A glutamine on the C-terminal helix of the target, a thioredoxin-like protein from Thiohalophilus, lay against the starting nanobody's CDR2 loop and was hydrogen-bonded to its backbone. All structures described here were computed, and the effects on binding came from a model's assessment of the interface, not from measurement.

Target sequence: MKLQLLIAGQLPSCLETRDVWQSVCAQHGVGLEIIEVEDEHGQAMIDKLGIKSFPVLLADGKIRAVGRPDPQHAADILQNLLIS

Starting nanobody (VHH): QVQLVETGGGLVQAGGSLRLSCAASGNISNAVVLGWYRQAPGKQRELVAAIALFGFTKYADSVQGRFTISRDNAKNAVYLQMNSLTPEDTAVYFCNARFGNKSNPGAEENYWGQGTQVTVSS

Computed backbone of the complex, before any changes:
């Protein structure tokens, strides 16, 4: 399963959400790719998937989570994705 | 490298129970998912049950409420308790261990056992 987090800007709330997902993925031994909406890859994903809000978690190229979960909620999301 | 060996398969009458065991030669406590799959002749291998590292479980609809997956990290093993068996449960059952890859997201390592036959007679 390939996990990607698409984020916009360097606002404190965006940094907090990135830190939550990075920590939860590390605890589960799972890799996470961070993609900035400003770069070429991020822009291509926005156009392809019609993404309107950030941050967005993708698994295998599909949108699986949006918003800013707390650590426990993110862990629950990740475990559900892993067993799917 | 991890080697997985299934035991506990066999012939059982409908309504009966079996407990499958999967012993590992390497450490599986850090596997992101441990699972049981089955394959009947002429069919695709299908998920039966899975257990994530921190205890979330999933079951195929056809086995929900009858089968229970569990893990024992001290014994480095995973189990499948199968109750209320029907002839439709007849298949080869495979143990699977899946490990994540922090350096290359999407590059998973999967290890499979050789399988154990379960046959449920009517």

Residues are numbered sequentially along each chain, not by an antibody scheme. The glutamine was target Q79. Further along its helix, the nonpolar L82 met binder V32 and V33 of CDR1, and target I83 met binder A50 and K58 of CDR2. Binder L53 and F54 rested on target H28, in another helix, while CDR3 reached the target's G29 to G31 loop and its N-terminal M1. Each variant was made from the running best and compared with it, and substitutions were carried forward only when the variant came out ahead.

The first variant combined K58Q in CDR2 with P105S and E108I in CDR3, and its predicted affinity was lower than that of the starting design. Binder K58 had rested against target I83, binder P105 against target G31, and binder E108 had hydrogen-bonded to the backbone of target M1. An isoleucine side chain cannot make that bond, but the variant could not be placed reliably, and no one substitution could be blamed.

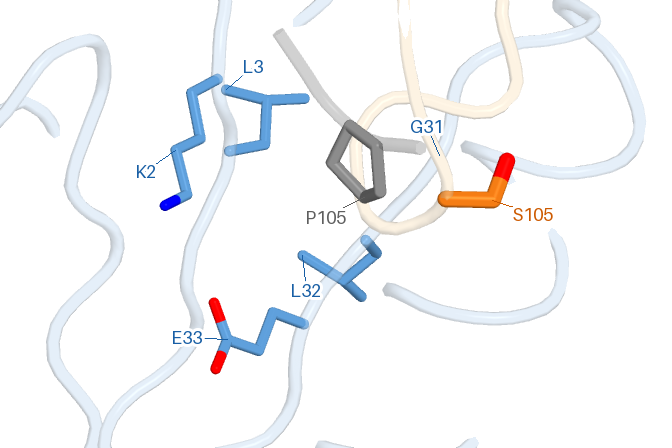
P105S near target G31, L32 and E33, with the variant laid onto the earlier pose, the old side chain in gray, the new one in orange and target residues in blue. Throughout, dashed lines are the polar contacts of just the one model drawn; a bond that most other predictions lack is treated as absent in the text.

G100A, in CDR3, reduced predicted binding. The glycine had only grazed target G29, and the alanine's position was uncertain. Glycine fits tight spaces and allows backbone angles that other residues resist, so even a methyl group may have crowded or strained the loop.

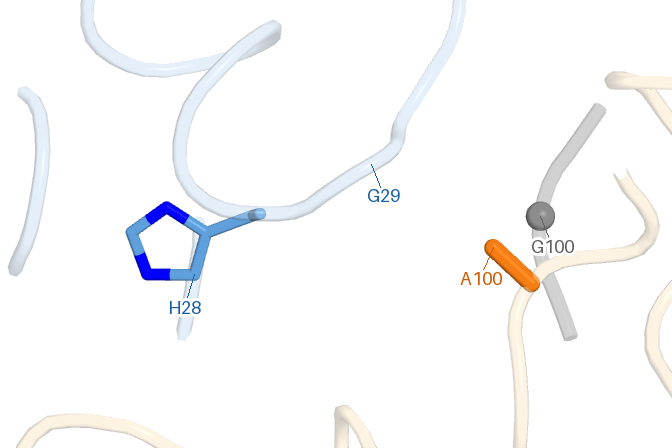
G100A beside target H28 and G29.

With F56K in CDR2, predicted binding was essentially unchanged. The phenylalanine had lain across target D76, Q79 and N80, with its backbone hydrogen-bonded to Q79. A lysine might suit this polar, partly acidic patch about as well as a ring, although there was no dependable model of its contacts. The phenylalanine was kept.

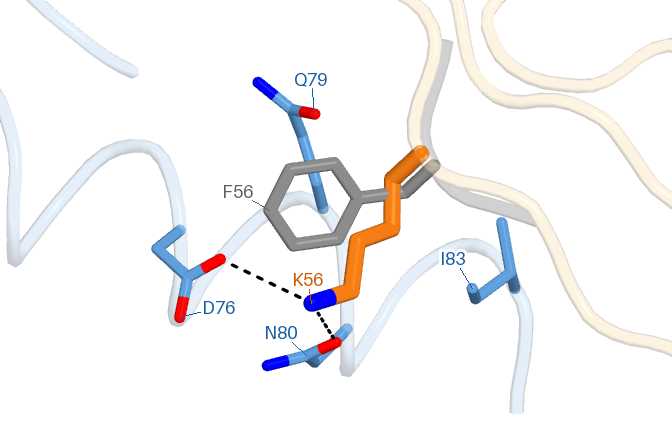
F56K with target D76, Q79, N80 and I83.

V32I, in CDR1, came out ahead in the prediction. Valine had contacted target L82, whereas isoleucine, one carbon larger, also reached target G29 and V30. It probably filled space between the helix and the neighbouring loop. Elsewhere, binder K102 gained a contact with target A26, and binder P105 with target L32. This variant became the running best.

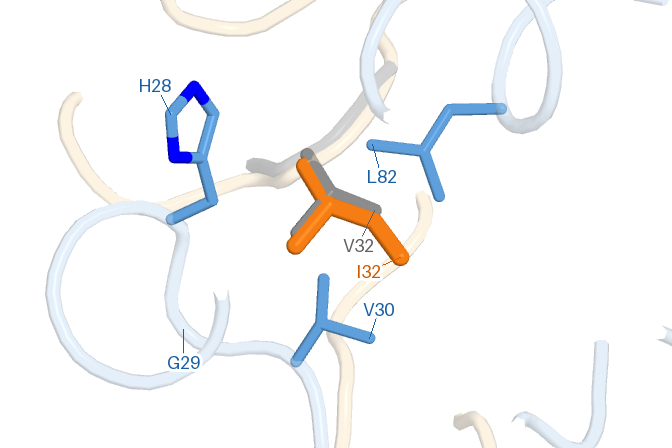
V32I among target H28, G29, V30 and L82.

G100N had a strongly negative predicted effect. A polar amide replaced the CDR3 glycine that skimmed target G29, and the model found no convincing arrangement for the complex. Taken with the alanine result, this suggested that the position had little room for a side chain, polar or not.

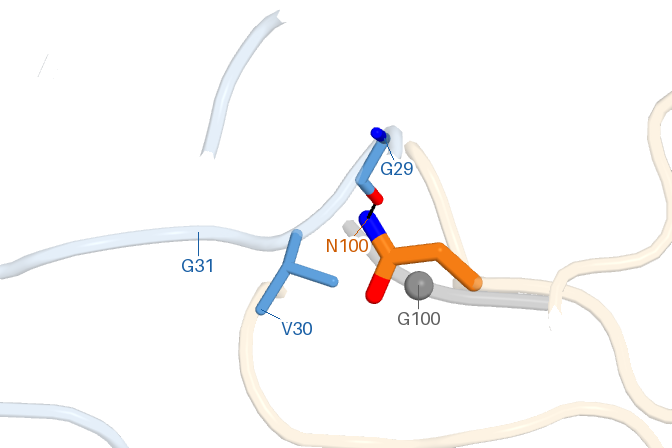
G100N next to target G29, V30 and G31.

When T57L was introduced in CDR2, predicted affinity decreased. The threonine had made only glancing contact with target I83, and the leucine could not be located with confidence, so the contacts did not explain the loss. Threonine's beta-branched side chain favors an extended backbone and may have helped to position its neighbours.

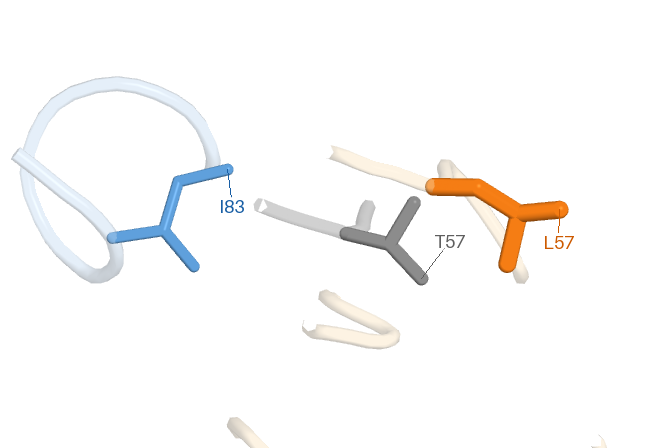
T57L near target I83.

The CDR3 variant P105H came out behind in the prediction. In the running best, the proline sat against target G31, L32 and E33, where a loop ran into a strand. The larger, more polar histidine may have fitted poorly so close to the target chain, though its placement remained unresolved.

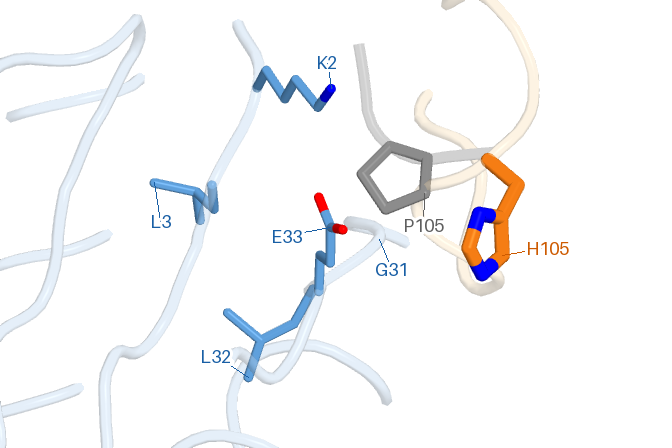
P105H laid onto the earlier pose, with target K2, L3, G31, L32 and E33.

E108V, also in CDR3, greatly reduced predicted binding. The glutamate had both leaned on target M1 and hydrogen-bonded to its backbone. Valine is shorter and has no side-chain acceptor, so loss of this hold on the target's N-terminus was a plausible cause. No trustworthy structure was available to confirm it.

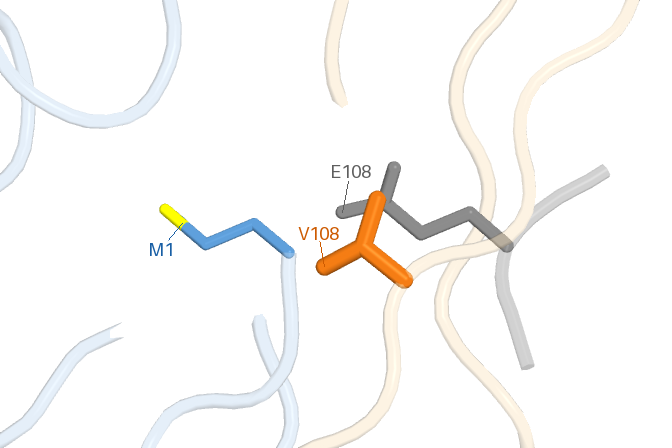
E108V beside target M1.

I32D, F56Y and E108D were tried together, and predicted affinity was much lower. At binder position 32, a charge replaced the isoleucine that had bridged target G29, V30 and L82. Tyrosine added a hydroxyl to the ring over target D76, Q79 and N80, and aspartate shortened the acid that had reached target M1. Burying a charge beside a leucine seemed especially costly, but the binding geometry was uncertain and the effects could not be separated.

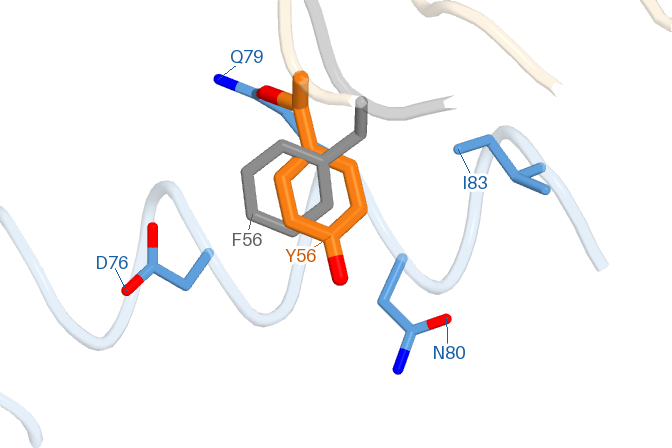
F56Y with target D76, Q79, N80 and I83.

A variant carrying F54Q, K58W and G106I fell far behind in the prediction. Binder F54 had covered target Q27 and H28 while bonding to Q79 through its backbone. Binder K58 had met target I83, and binder G106 had just brushed target M1 and K2. The variant had no well-defined docking, and the lost ring, the bulky tryptophan or the branched residue in place of glycine could each have contributed.

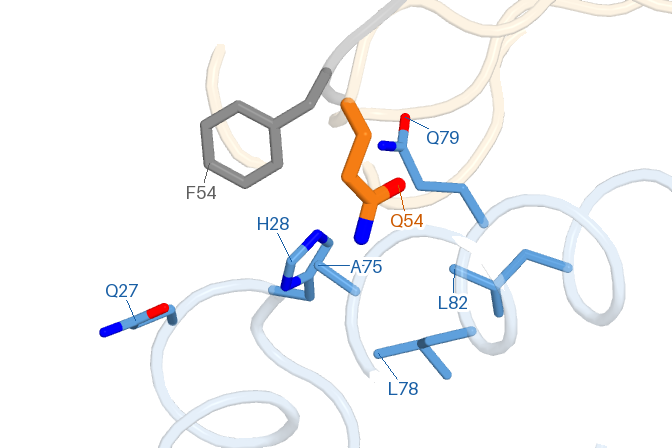
F54Q laid onto the earlier pose, among target Q27, H28, A75, L78, Q79 and L82.

With P105A, predicted affinity increased. Alanine kept the proline's contacts with target G31, L32 and E33, and binder N101 gained a backbone-to-backbone hydrogen bond with target G31, although binder E108 no longer packed against target M1. Removing the proline ring may have let CDR3 settle along the target without the bulk that histidine had brought. P105A joined V32I in the running best.

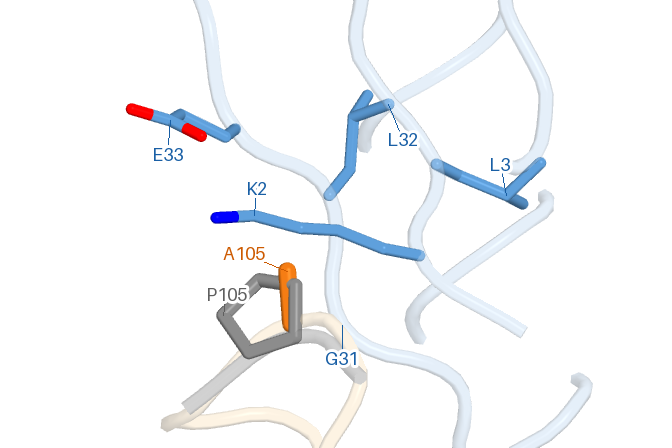
P105A against target K2, L3, G31, L32 and E33.

For G55Y, K58S and G106Q in combination, the predicted effect was strongly negative. Binder G55 had made a backbone hydrogen bond to target Q79, binder K58 had lain along target I83, and binder G106 had lightly touched target M1 and K2. Large side chains at the glycines may have distorted the loops, while serine offered less surface than lysine. The new contacts were too uncertain to distinguish these possibilities.

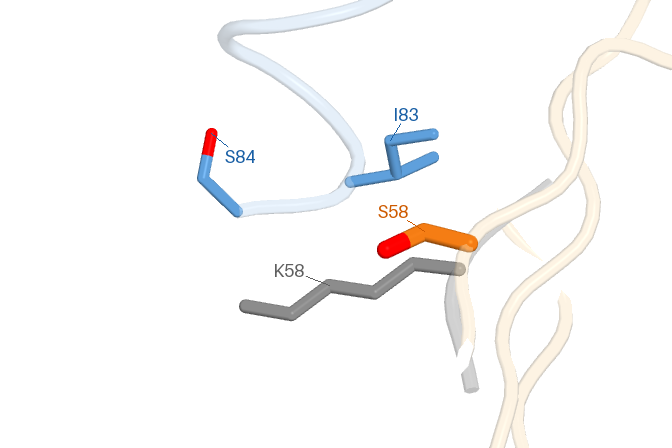
K58S near target I83 and S84.

A52K, F56H and K58Q, all in CDR2, lowered predicted affinity sharply. The original residues had lined the target's C-terminal helix: the alanine against Q79, the phenylalanine over D76, Q79 and N80, and the lysine against I83. A long, charged residue may not have fitted where alanine had sat. However, A52K was never tested alone, and the model did not settle on a binding mode.

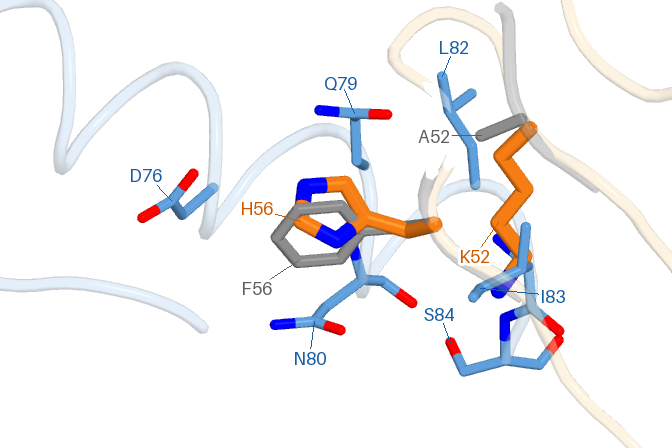
F56H and A52K laid onto the earlier pose, along target D76, Q79, N80, L82 and I83.

L53F in CDR2 was combined with K102P and N104K in CDR3, and predicted binding was greatly improved. Leucine had touched only target H28, whereas phenylalanine also reached L78, Q79 and L82, spanning the two helices. Its neighbour, binder F54, gained a contact with target A75. The proline kept the old lysine's contact with target G29 but not with A26, and binder K104 grazed target G31, where asparagine had made no steady contact. Binder I32 lost touch with target V30.

The new ring's fit against a largely nonpolar patch was the most visible explanation, although proline may also have steadied CDR3, and no variant isolated the phenylalanine. All three substitutions passed into the running best.

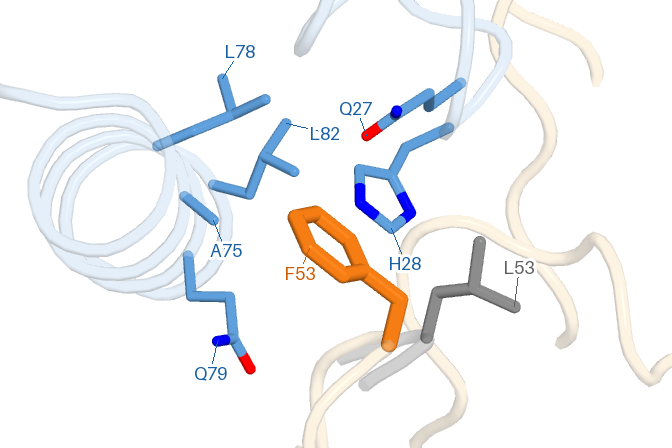
L53F among target Q27, H28, A75, L78, Q79 and L82.

I32V, F56G and A105P together came out behind in the prediction. Valine still met target L82, and proline, like alanine, met target G31 and L32. Glycine preserved the backbone hydrogen bond to target Q79 but gave up the ring's packing over D76, Q79 and N80. Nearby, binder F53 gained target A75, binder F54 exchanged target H28 for D76, and binder K58 bonded to the backbone of target I83. These adjustments apparently did not make up for the missing ring, the two reversions, or both.

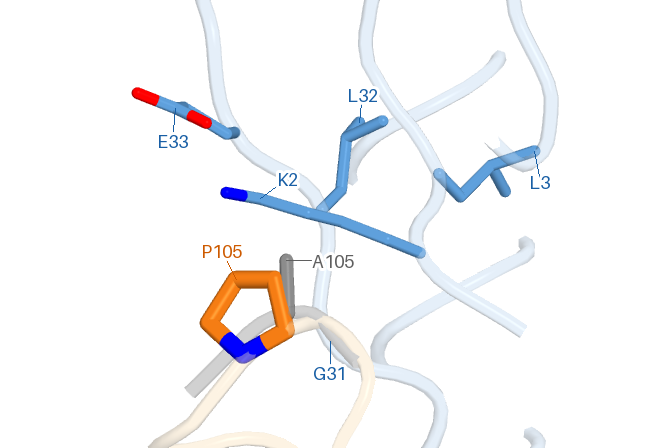
A105P against target K2, L3, G31, L32 and E33.

P102S left predicted affinity about where it was. The CDR3 proline had rested on target G29, while serine only skirted A26, G29, V30 and G31. This suggested that neither the proline's packing nor its rigidity was essential to the earlier gain. The running best retained proline.

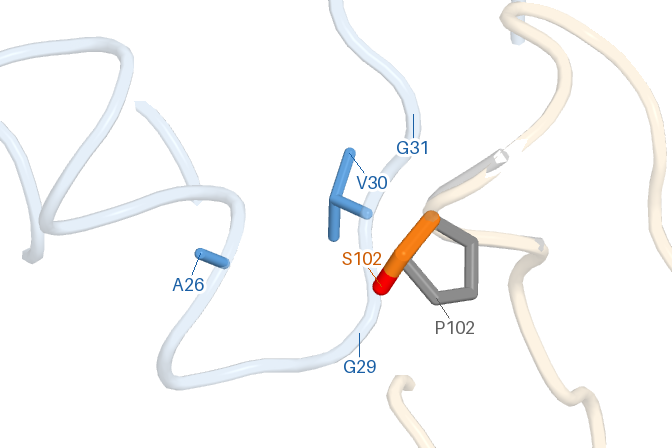
P102S beside target A26, G29, V30 and G31.

I32T brought a large decrease in predicted affinity. The isoleucine had been in contact with target L82, and the threonine variant could not be docked with any certainty. Threonine is also beta-branched, but it is smaller and carries a hydroxyl, which probably suited this nonpolar spot poorly.

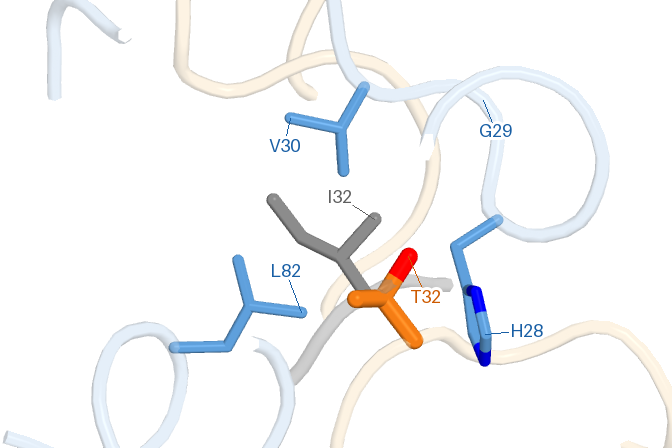
I32T among target H28, G29, V30 and L82.

With I32V alone, predicted binding was reduced. Both side chains touched target L82, so the contacts did not account for the difference. The result nevertheless agreed with the earlier V32I variant and suggested that isoleucine filled the space more completely.

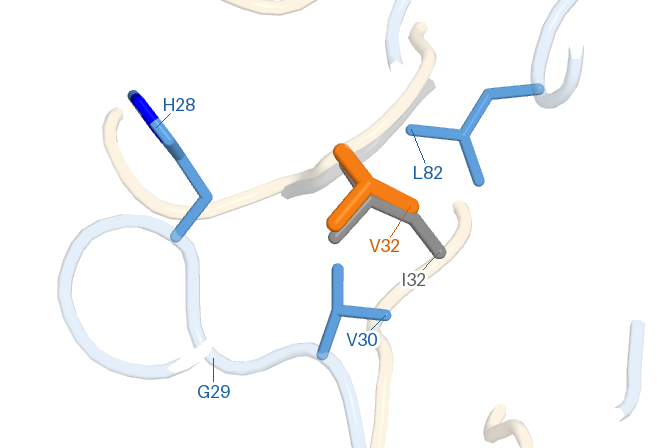
I32V with target H28, G29, V30 and L82.

The best design overall carried V32I, L53F, K102P, N104K and P105A. Its predicted affinity was much higher than that of the starting nanobody, and its interface was modelled with confidence.

Final nanobody: QVQLVETGGGLVQAGGSLRLSCAASGNISNAIVLGWYRQAPGKQRELVAAIAFFGFTKYADSVQGRFTISRDNAKNAVYLQMNSLTPEDTAVYFCNARFGNPSKAGAEENYWGQGTQVTVSS

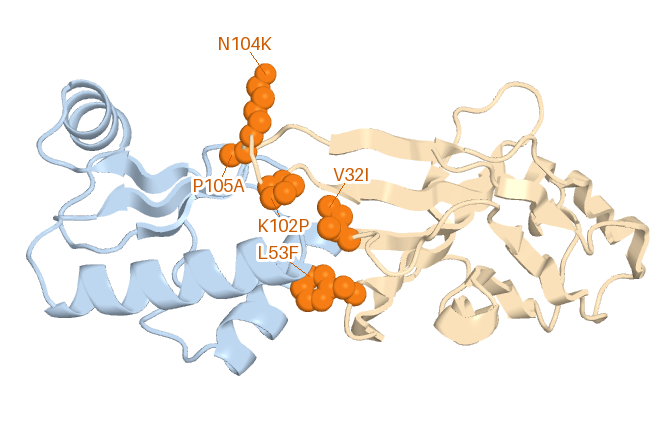
The whole final complex, with the target in pale blue, the binder in pale orange and the side chains that differ from the start as orange spheres.

The predictions favored a binder that covered target H28, L78, Q79 and L82 with nonpolar side chains. At binder position 32, isoleucine was preferred to valine and strongly preferred to threonine. The best design had aromatic rings at binder positions 53 and 54, though the evidence for each came from combined substitutions. The backbone of binder residues 54 to 56 hydrogen-bonded to target Q79, with the small binder A52 alongside, and position 56 accepted lysine as well as phenylalanine. Binder V33 and K58 covered target I83, and binder R98, which was never varied, bonded to the backbone of target L82.

In CDR3, the predictions favored small residues close to the target: glycine at 100 and alanine at 105, with the backbone of binder N101 paired to target G29 and G31. Binder position 102 took either proline or serine, while glutamate at 108 held the backbone of target M1. The clearest things to avoid were a polar residue at binder position 32, a side chain at 100, leucine at 57, histidine at 105 and a nonpolar residue at 108. Large replacements for binder A52, G55 and G106 also warranted caution, although they were tried only in combinations.